Client: The target is an AraC/XylS-type helix-turn-helix domain protein from Acinetobacter, with this sequence: MDFIELRLDYLHQHPADQSSLQQLAERVNLTERTLARYSQKELGMSLHEWRQRLKVMQAMSLLNAAHSVESIAFDLGYANASAFINMFKRWMGSTPDQFRKRYTVNE

The starting minibinder is: MSKEKIKIIKKAADLSESPKEKDKVYEILKKEGVKIDIKEFYVYFTAKEFAKDMKPKGIRLLLKDLDVKVEDVLQ

Co-folded model of the target and the binder:
Amino acid sequence: MDFIELRLDYLHQHPADQSSLQQLAERVNLTERTLARYSQKELGMSLHEWRQRLKVMQAMSLLNAAHSVESIAFDLGYANASAFINMFKRWMGSTPDQFRKRYTVNE
Amino acid sequence: MSKEKIKIIKKAADLSESPKEKDKVYEILKKEGVKIDIKEFYVYFTAKEFAKDMKPKGIRLLLKDLDVKVEDVLQ
Repeated sequence: MDFIELRLDYLHQHPADQSSLQQLAERVNLTERTLARYSQKELGMSLHEWRQRLKVMQAMSLLNAAHSVESIAFDLGYANASAFINMFKRWMGSTPDQFRKRYTVNE
Repeated sequence: MSKEKIKIIKKAADLSESPKEKDKVYEILKKEGVKIDIKEFYVYFTAKEFAKDMKPKGIRLLLKDLDVKVEDVLQ
């Protein structure tokens, strides 16, 4: 049984999940420290860092499917649209609205 | 994403003075008359960028349900 793969698959299927690293570790009978160590060893990064990248990829898909920015923020587990917008802009260089407007019009 | 499109994207990134800037890479593709859907480009290019710091197990789950293969982002 691959504990990291189980946690990645869970997070992939539950983008709004608010579980702490401790709670994620408990579900597979690990301490938080051990899960964090396995994350670095098996992924090359923390689960938090990996999850942020996953949310960027999921956000792009949702933006292409005509979901509202507020709805996307909620679906990805952000407390409000501003938190999601700031995350997306940091990774993509533009706001979600700018991304959608610029790239949807080109279709 | 076809392998032909991936090869063209890689060449455009090599020609860019700022290959990390996705918009500039896309502008090179547009200038050369290459017809790549802008949404498809950003999904692939972002996935490839993220994969550089990630081991294969993480890459496989990152790309789940996307039209991007693990082999196409590994370098």

Where does it sit?

Consultant: Across a mostly helical surface. Binder helix 3 lies against target M57, M60, W91 and F99, while helix 4 and the preceding loop meet target L8, L43, W50 and nearby acidic residues. All structures and binding effects here are computed and would need testing in the laboratory.

Client: What about the binder mutations A47F+G58M? A47 grazes target M57, and G58's backbone hydrogen-bonds to target W50.

Consultant: They are predicted to impair binding greatly. No reliable pose emerges, so new contacts can't be read. Either larger side chain may crowd the interface.

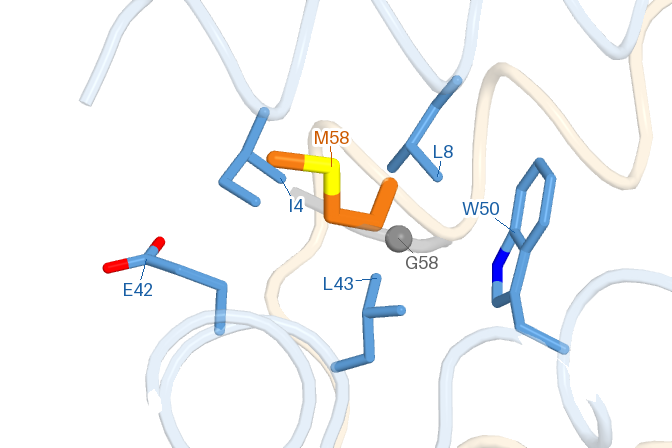
G58M beside target L8, L43 and W50, with the old side chain gray, the new one orange and target residues blue. In every panel, a dashed line is a polar contact in that particular model; a bond that most other predictions lack is treated as absent in the text.

Client: And D37N+F50Y+K55F? D37 has no steady contact, F50 nestles among target R53, V56, M57 and W91, and K55 runs along target K41 to G44.

Consultant: This variant is predicted to impair binding severely. Y50 loses target V56, F55 loses a hydrogen bond to target K41's backbone, and N37 only brushes the target. A hydroxyl may suit the greasy pocket poorly, but the effects can't be separated.

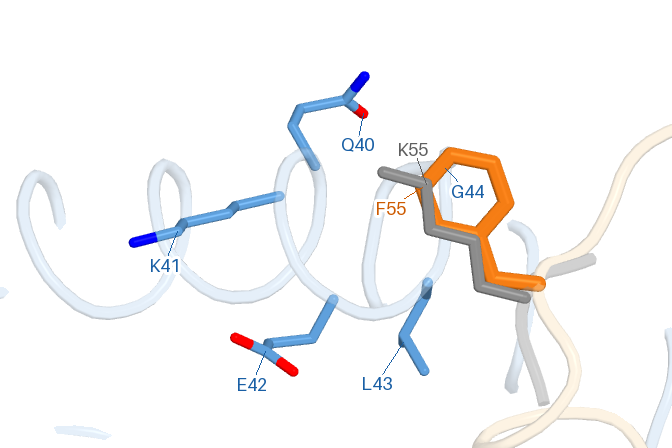
K55F beside target Q40 to G44.

Client: K39 touches target N64. What does K39H do?

Consultant: Predicted binding is essentially unchanged, although H39 adds target M60 and a hydrogen bond to target Y103. Extra contacts need not bring a gain.

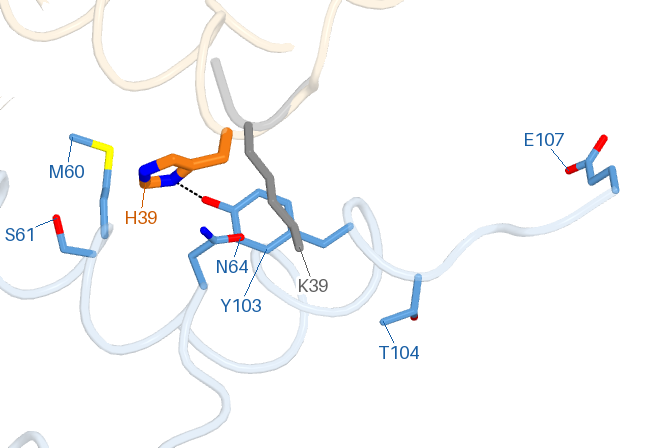
K39H near target M60, N64 and Y103.

Client: Y42L+K57R? Y42 rests against target F99, and K57 forms salt bridges with target D2 and E42.

Consultant: The pair is predicted to impair binding. L42 keeps target F99 and adds Y103, while R57 trades target D2 for E5 and touches I4. These contacts offer no clear explanation.

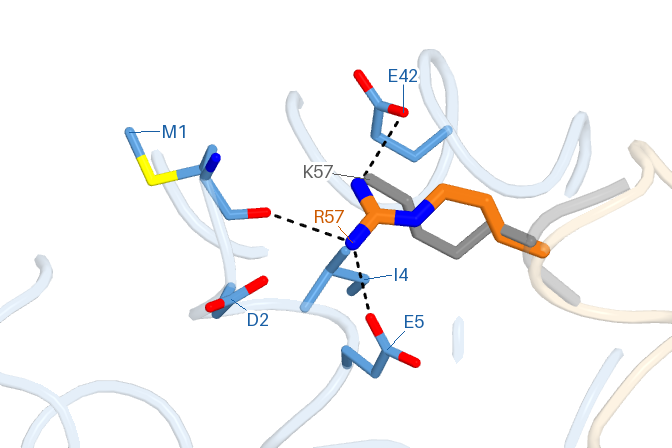
K57R among target D2, I4, E5 and E42.

Client: K39F+L61F? K39 meets target N64, and L61 meets target L8, D9 and W50.

Consultant: This is predicted to improve binding and becomes the working design. F39 spans target M60, S61, N64 and Y103, and F61 adds target E5. The broad rings probably cover more surface, though neither can be credited alone.

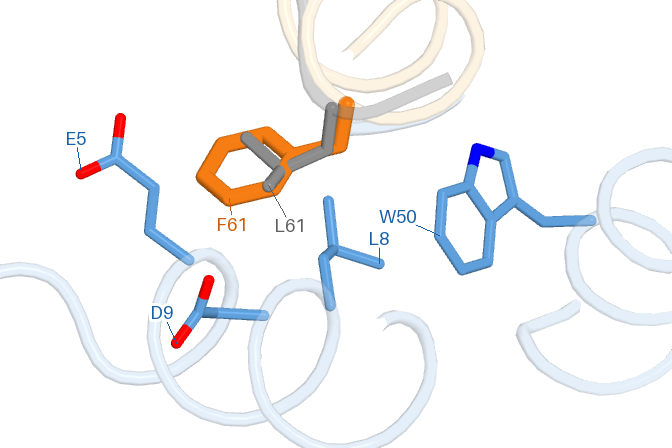
L61F against target E5, L8, D9 and W50.

Client: From there, V43I+K55G+F61Y? V43 now touches target M60, K55 follows target K41 to G44, and F61 covers target E5, L8, D9 and W50.

Consultant: Predicted binding stays about level, so the working design stands. I43 adds target M57, and Y61 keeps the same neighbors. G55 retains the backbone hydrogen bond to target L43, suggesting the lysine side chain is dispensable.

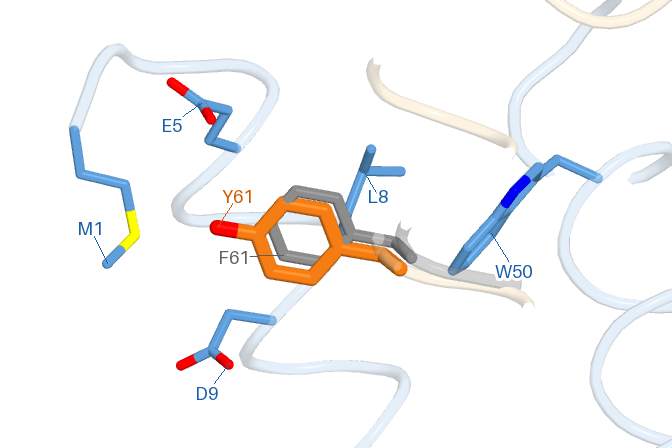
F61Y near target E5, L8, D9 and W50.

Client: K30I+F50L? K30 hydrogen-bonds to target N106, and F50 fills the pocket between target R53, V56, M57 and W91.

Consultant: Together they are predicted to impair binding. I30 has no steady contact, while L50 keeps those neighbors and adds a backbone hydrogen bond to target R53. Leucine may fill the pocket less well, or the lost K30 bond may matter.

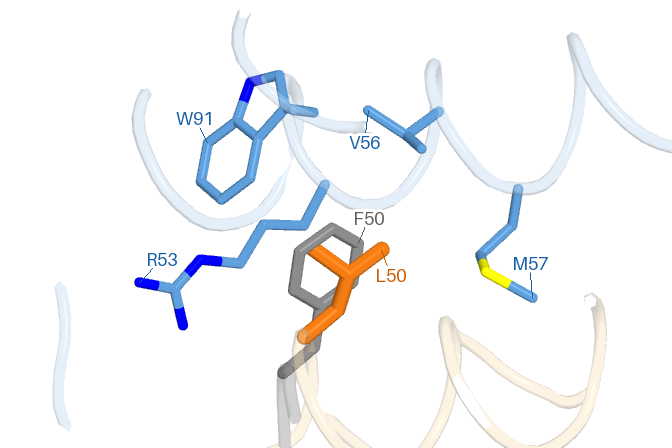
F50L among target R53, V56, M57 and W91.

Client: What of K48F, where the lysine has no steady target contact?

Consultant: It is predicted to improve binding and joins the working design. F48 also stays clear of the target, but binder P19 gains target W91 and M92, and binder K22 bonds to W91's backbone, while a salt bridge and a hydrogen bond disappear elsewhere. The effect seems indirect, perhaps through the binder's own packing.

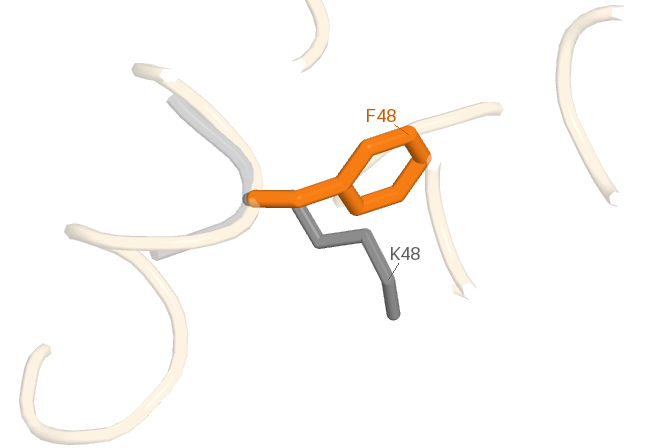
K48F, with no target residue close enough to draw.

Client: F50W+G58K? F50 occupies the pocket by target W91, and G58's backbone bonds to target W50.

Consultant: These are predicted to impair binding sharply. The new tryptophan keeps the pocket contacts. K58 reaches target E5, L43 and W50 but loses the backbone bond, and binder T46 leaves target M60. Added bulk at either position may push the surfaces apart.

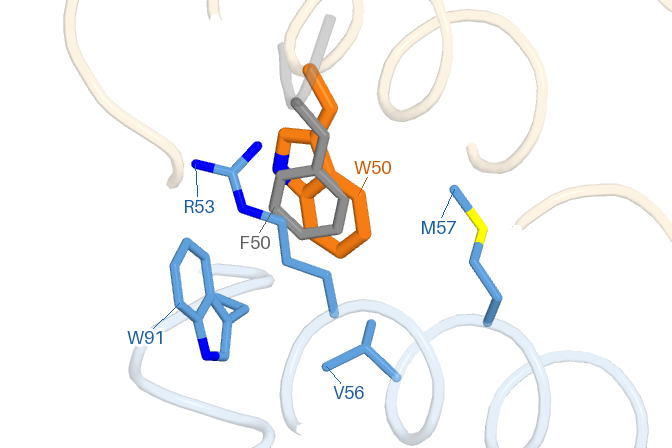
F50W among target R53, V56, M57 and W91.

Client: With F48 present, how does V43I+K55G+F61Y fare? The old residues still touch target M60, K41 to G44, and the L8/W50 patch, respectively.

Consultant: Again, predicted binding hardly moves. I43 adds target M57, G55 keeps its backbone bond and Y61 its neighbors, so the main packing appears preserved.

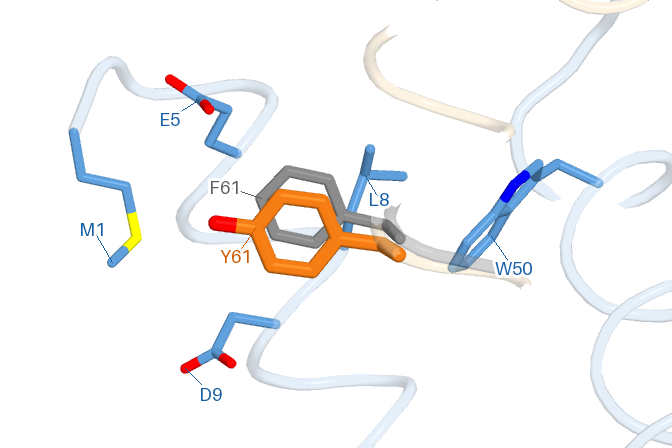
F61Y beside target E5, L8, D9 and W50.

Client: I38E+K57R+G58V? I38 touches target R102 and Y103, K57 pairs with target D2, E5 and E42, and G58 bonds to target W50.

Consultant: The combination is predicted to impair binding. E38 keeps its neighbors and R57 the salt bridges. V58 touches target L8 and L43 but loses the backbone bond, making it a plausible cause.

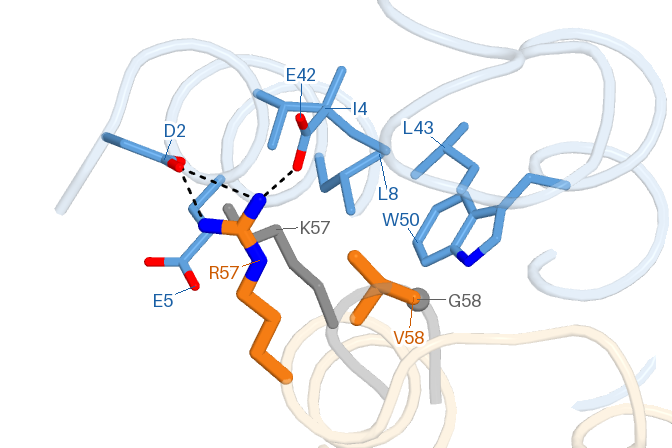
K57R and G58V near target D2, E5, L8, E42, L43 and W50.

Client: And F61Y alone, where F61 covers target E5, L8, D9 and W50?

Consultant: It leaves predicted binding about the same. Y61 covers the same residues, so the hydroxyl seems tolerated without contributing.

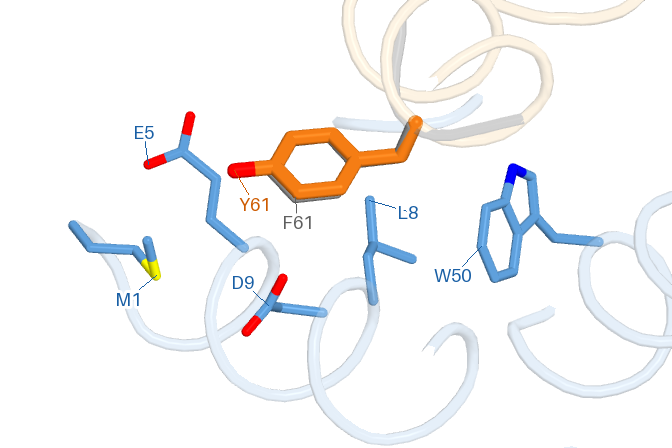
F61Y against target E5, L8, D9 and W50.

Client: V43I+K55G+L63F? V43 touches target M60, K55 lines target K41 to G44, and L63 skims target M57.

Consultant: This variant is predicted to improve binding and becomes the working design. I43 keeps target M60, G55 keeps its backbone bond, and F63 has no steady contact. Binder K22 shifts to target M92's backbone and gains F99. The other two mutations were neutral alongside F61Y, hinting at an indirect effect of L63F, but it isn't isolated.

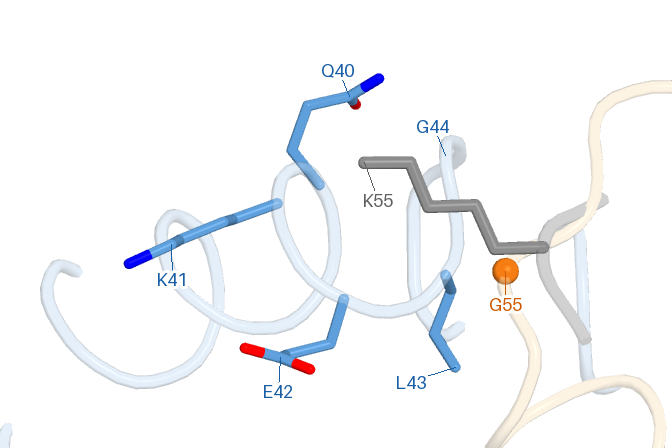
K55G beside target Q40 to G44.

Client: Y42Q? Y42 now touches target F99, R102 and Y103, hydrogen-bonding to R102.

Consultant: Little change in binding is predicted, and Y42 stays. Q42 keeps target F99 and Y103 and hydrogen-bonds to Y103 instead, which may offset losing the ring.

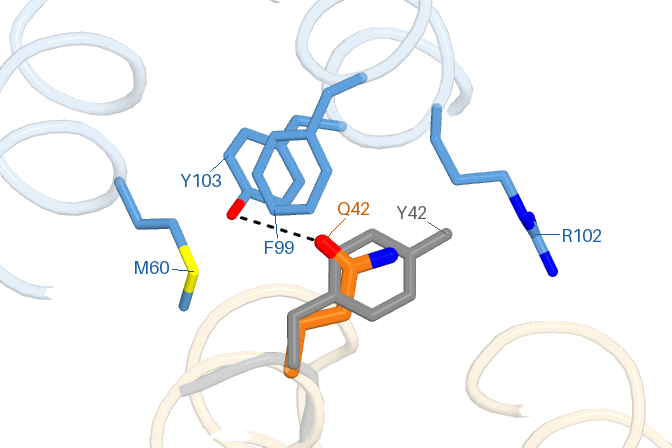
Y42Q near target F99, R102 and Y103.

Client: M54Q+G58L? M54 lies against target M45 and W50, and G58 bonds to that same tryptophan.

Consultant: They are predicted to impair binding heavily. Q54 makes only glancing contacts. L58 presses against target L43 and W50, and the backbone bonds from both binder positions 55 and 58 vanish. Lost hydrophobic packing and crowding could each displace the loop.

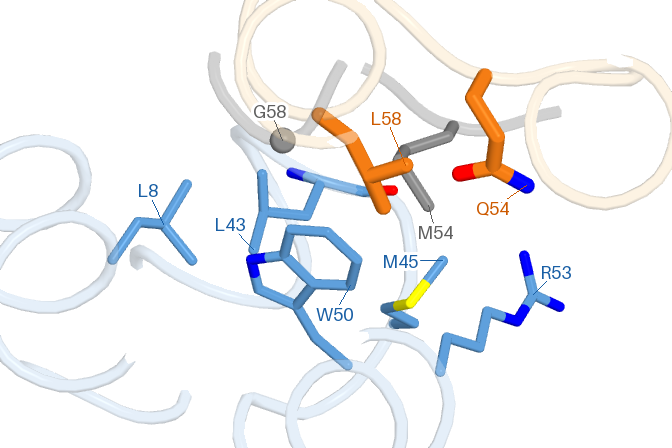
G58L and M54Q near target L43, M45 and W50.

Client: I43F+D65R? I43 touches target M60, and D65 hydrogen-bonds to target H12.

Consultant: This pair is predicted to impair binding greatly. F43 adds target M57, and R65 reaches target L8, D9, H12 and L54. Yet binder F61 loses target D9 and binder L62 loses target R53, so the larger side chains may dislodge helix 4.

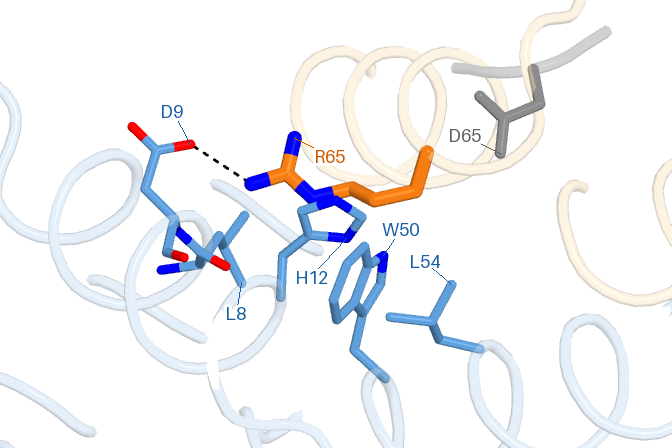
D65R near target L8, D9, H12 and L54, with the old binder laid onto the new pose.

Client: I38Q+K57I+F61L? I38 touches target Y103, K57 pairs with target D2 and E42, and F61 covers target E5, L8, D9 and W50.

Consultant: These are predicted to impair binding. Q38 keeps its contact, but I57 cannot form salt bridges, and L61 retains only target L8 and W50. Both losses may weaken helix 4's hold.

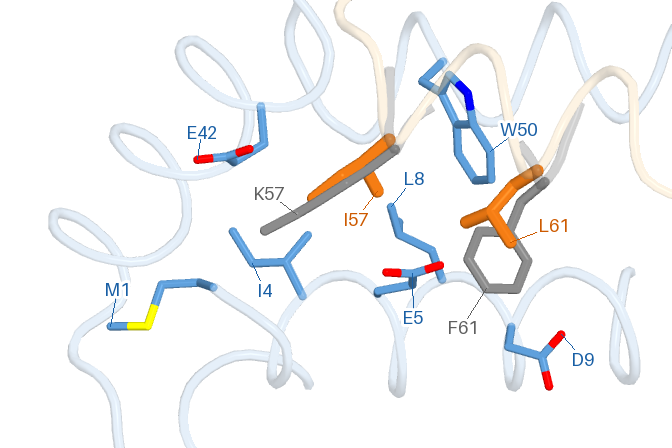
F61L and K57I near target D2, E5, L8, E42 and W50.

Client: Which design comes out best?

Consultant: The one carrying K39F+V43I+K48F+K55G+L61F+L63F. It is predicted to improve binding greatly over the start, with a confidently modelled interface: MSKEKIKIIKKAADLSESPKEKDKVYEILKKEGVKIDIFEFYIYFTAFEFAKDMGPKGIRFLFKDLDVKVEDVLQ

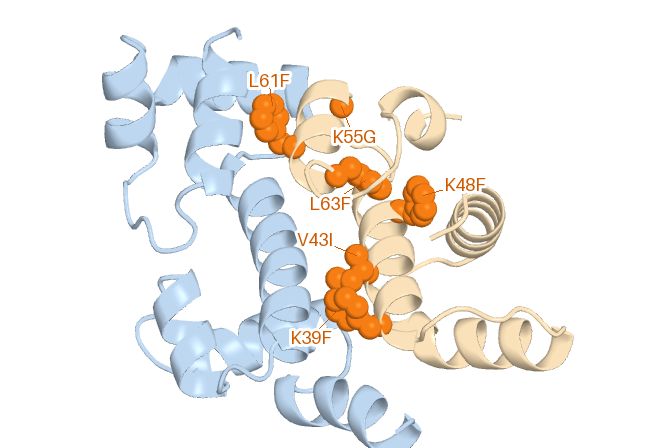
The final complex, with the target pale blue, the binder pale orange and side chains that differ from the start as orange spheres.

Client: So what does this target want from a binder?

Consultant: The predictions favor hydrophobic coverage with charges at the edges, though most evidence comes from combined mutations. They favor binder F39 over target M60 and Y103, F50 in the pocket by target V56, M57 and W91, M54 against target M45 and W50, and phenylalanine or tyrosine at binder 61 over target L8 and W50. Binder K57 suits the acidic target D2 and E42.

Binder 55 seems to need only its backbone, 42 accepts tyrosine or glutamine, and 43 valine or isoleucine. Away from the interface, F48 helps predicted binding and F63 may too. Every variant replacing binder G58 or F50 fares worse, so the predictions favor keeping both, and they discourage extra bulk at 47 and the pairing I43F+D65R.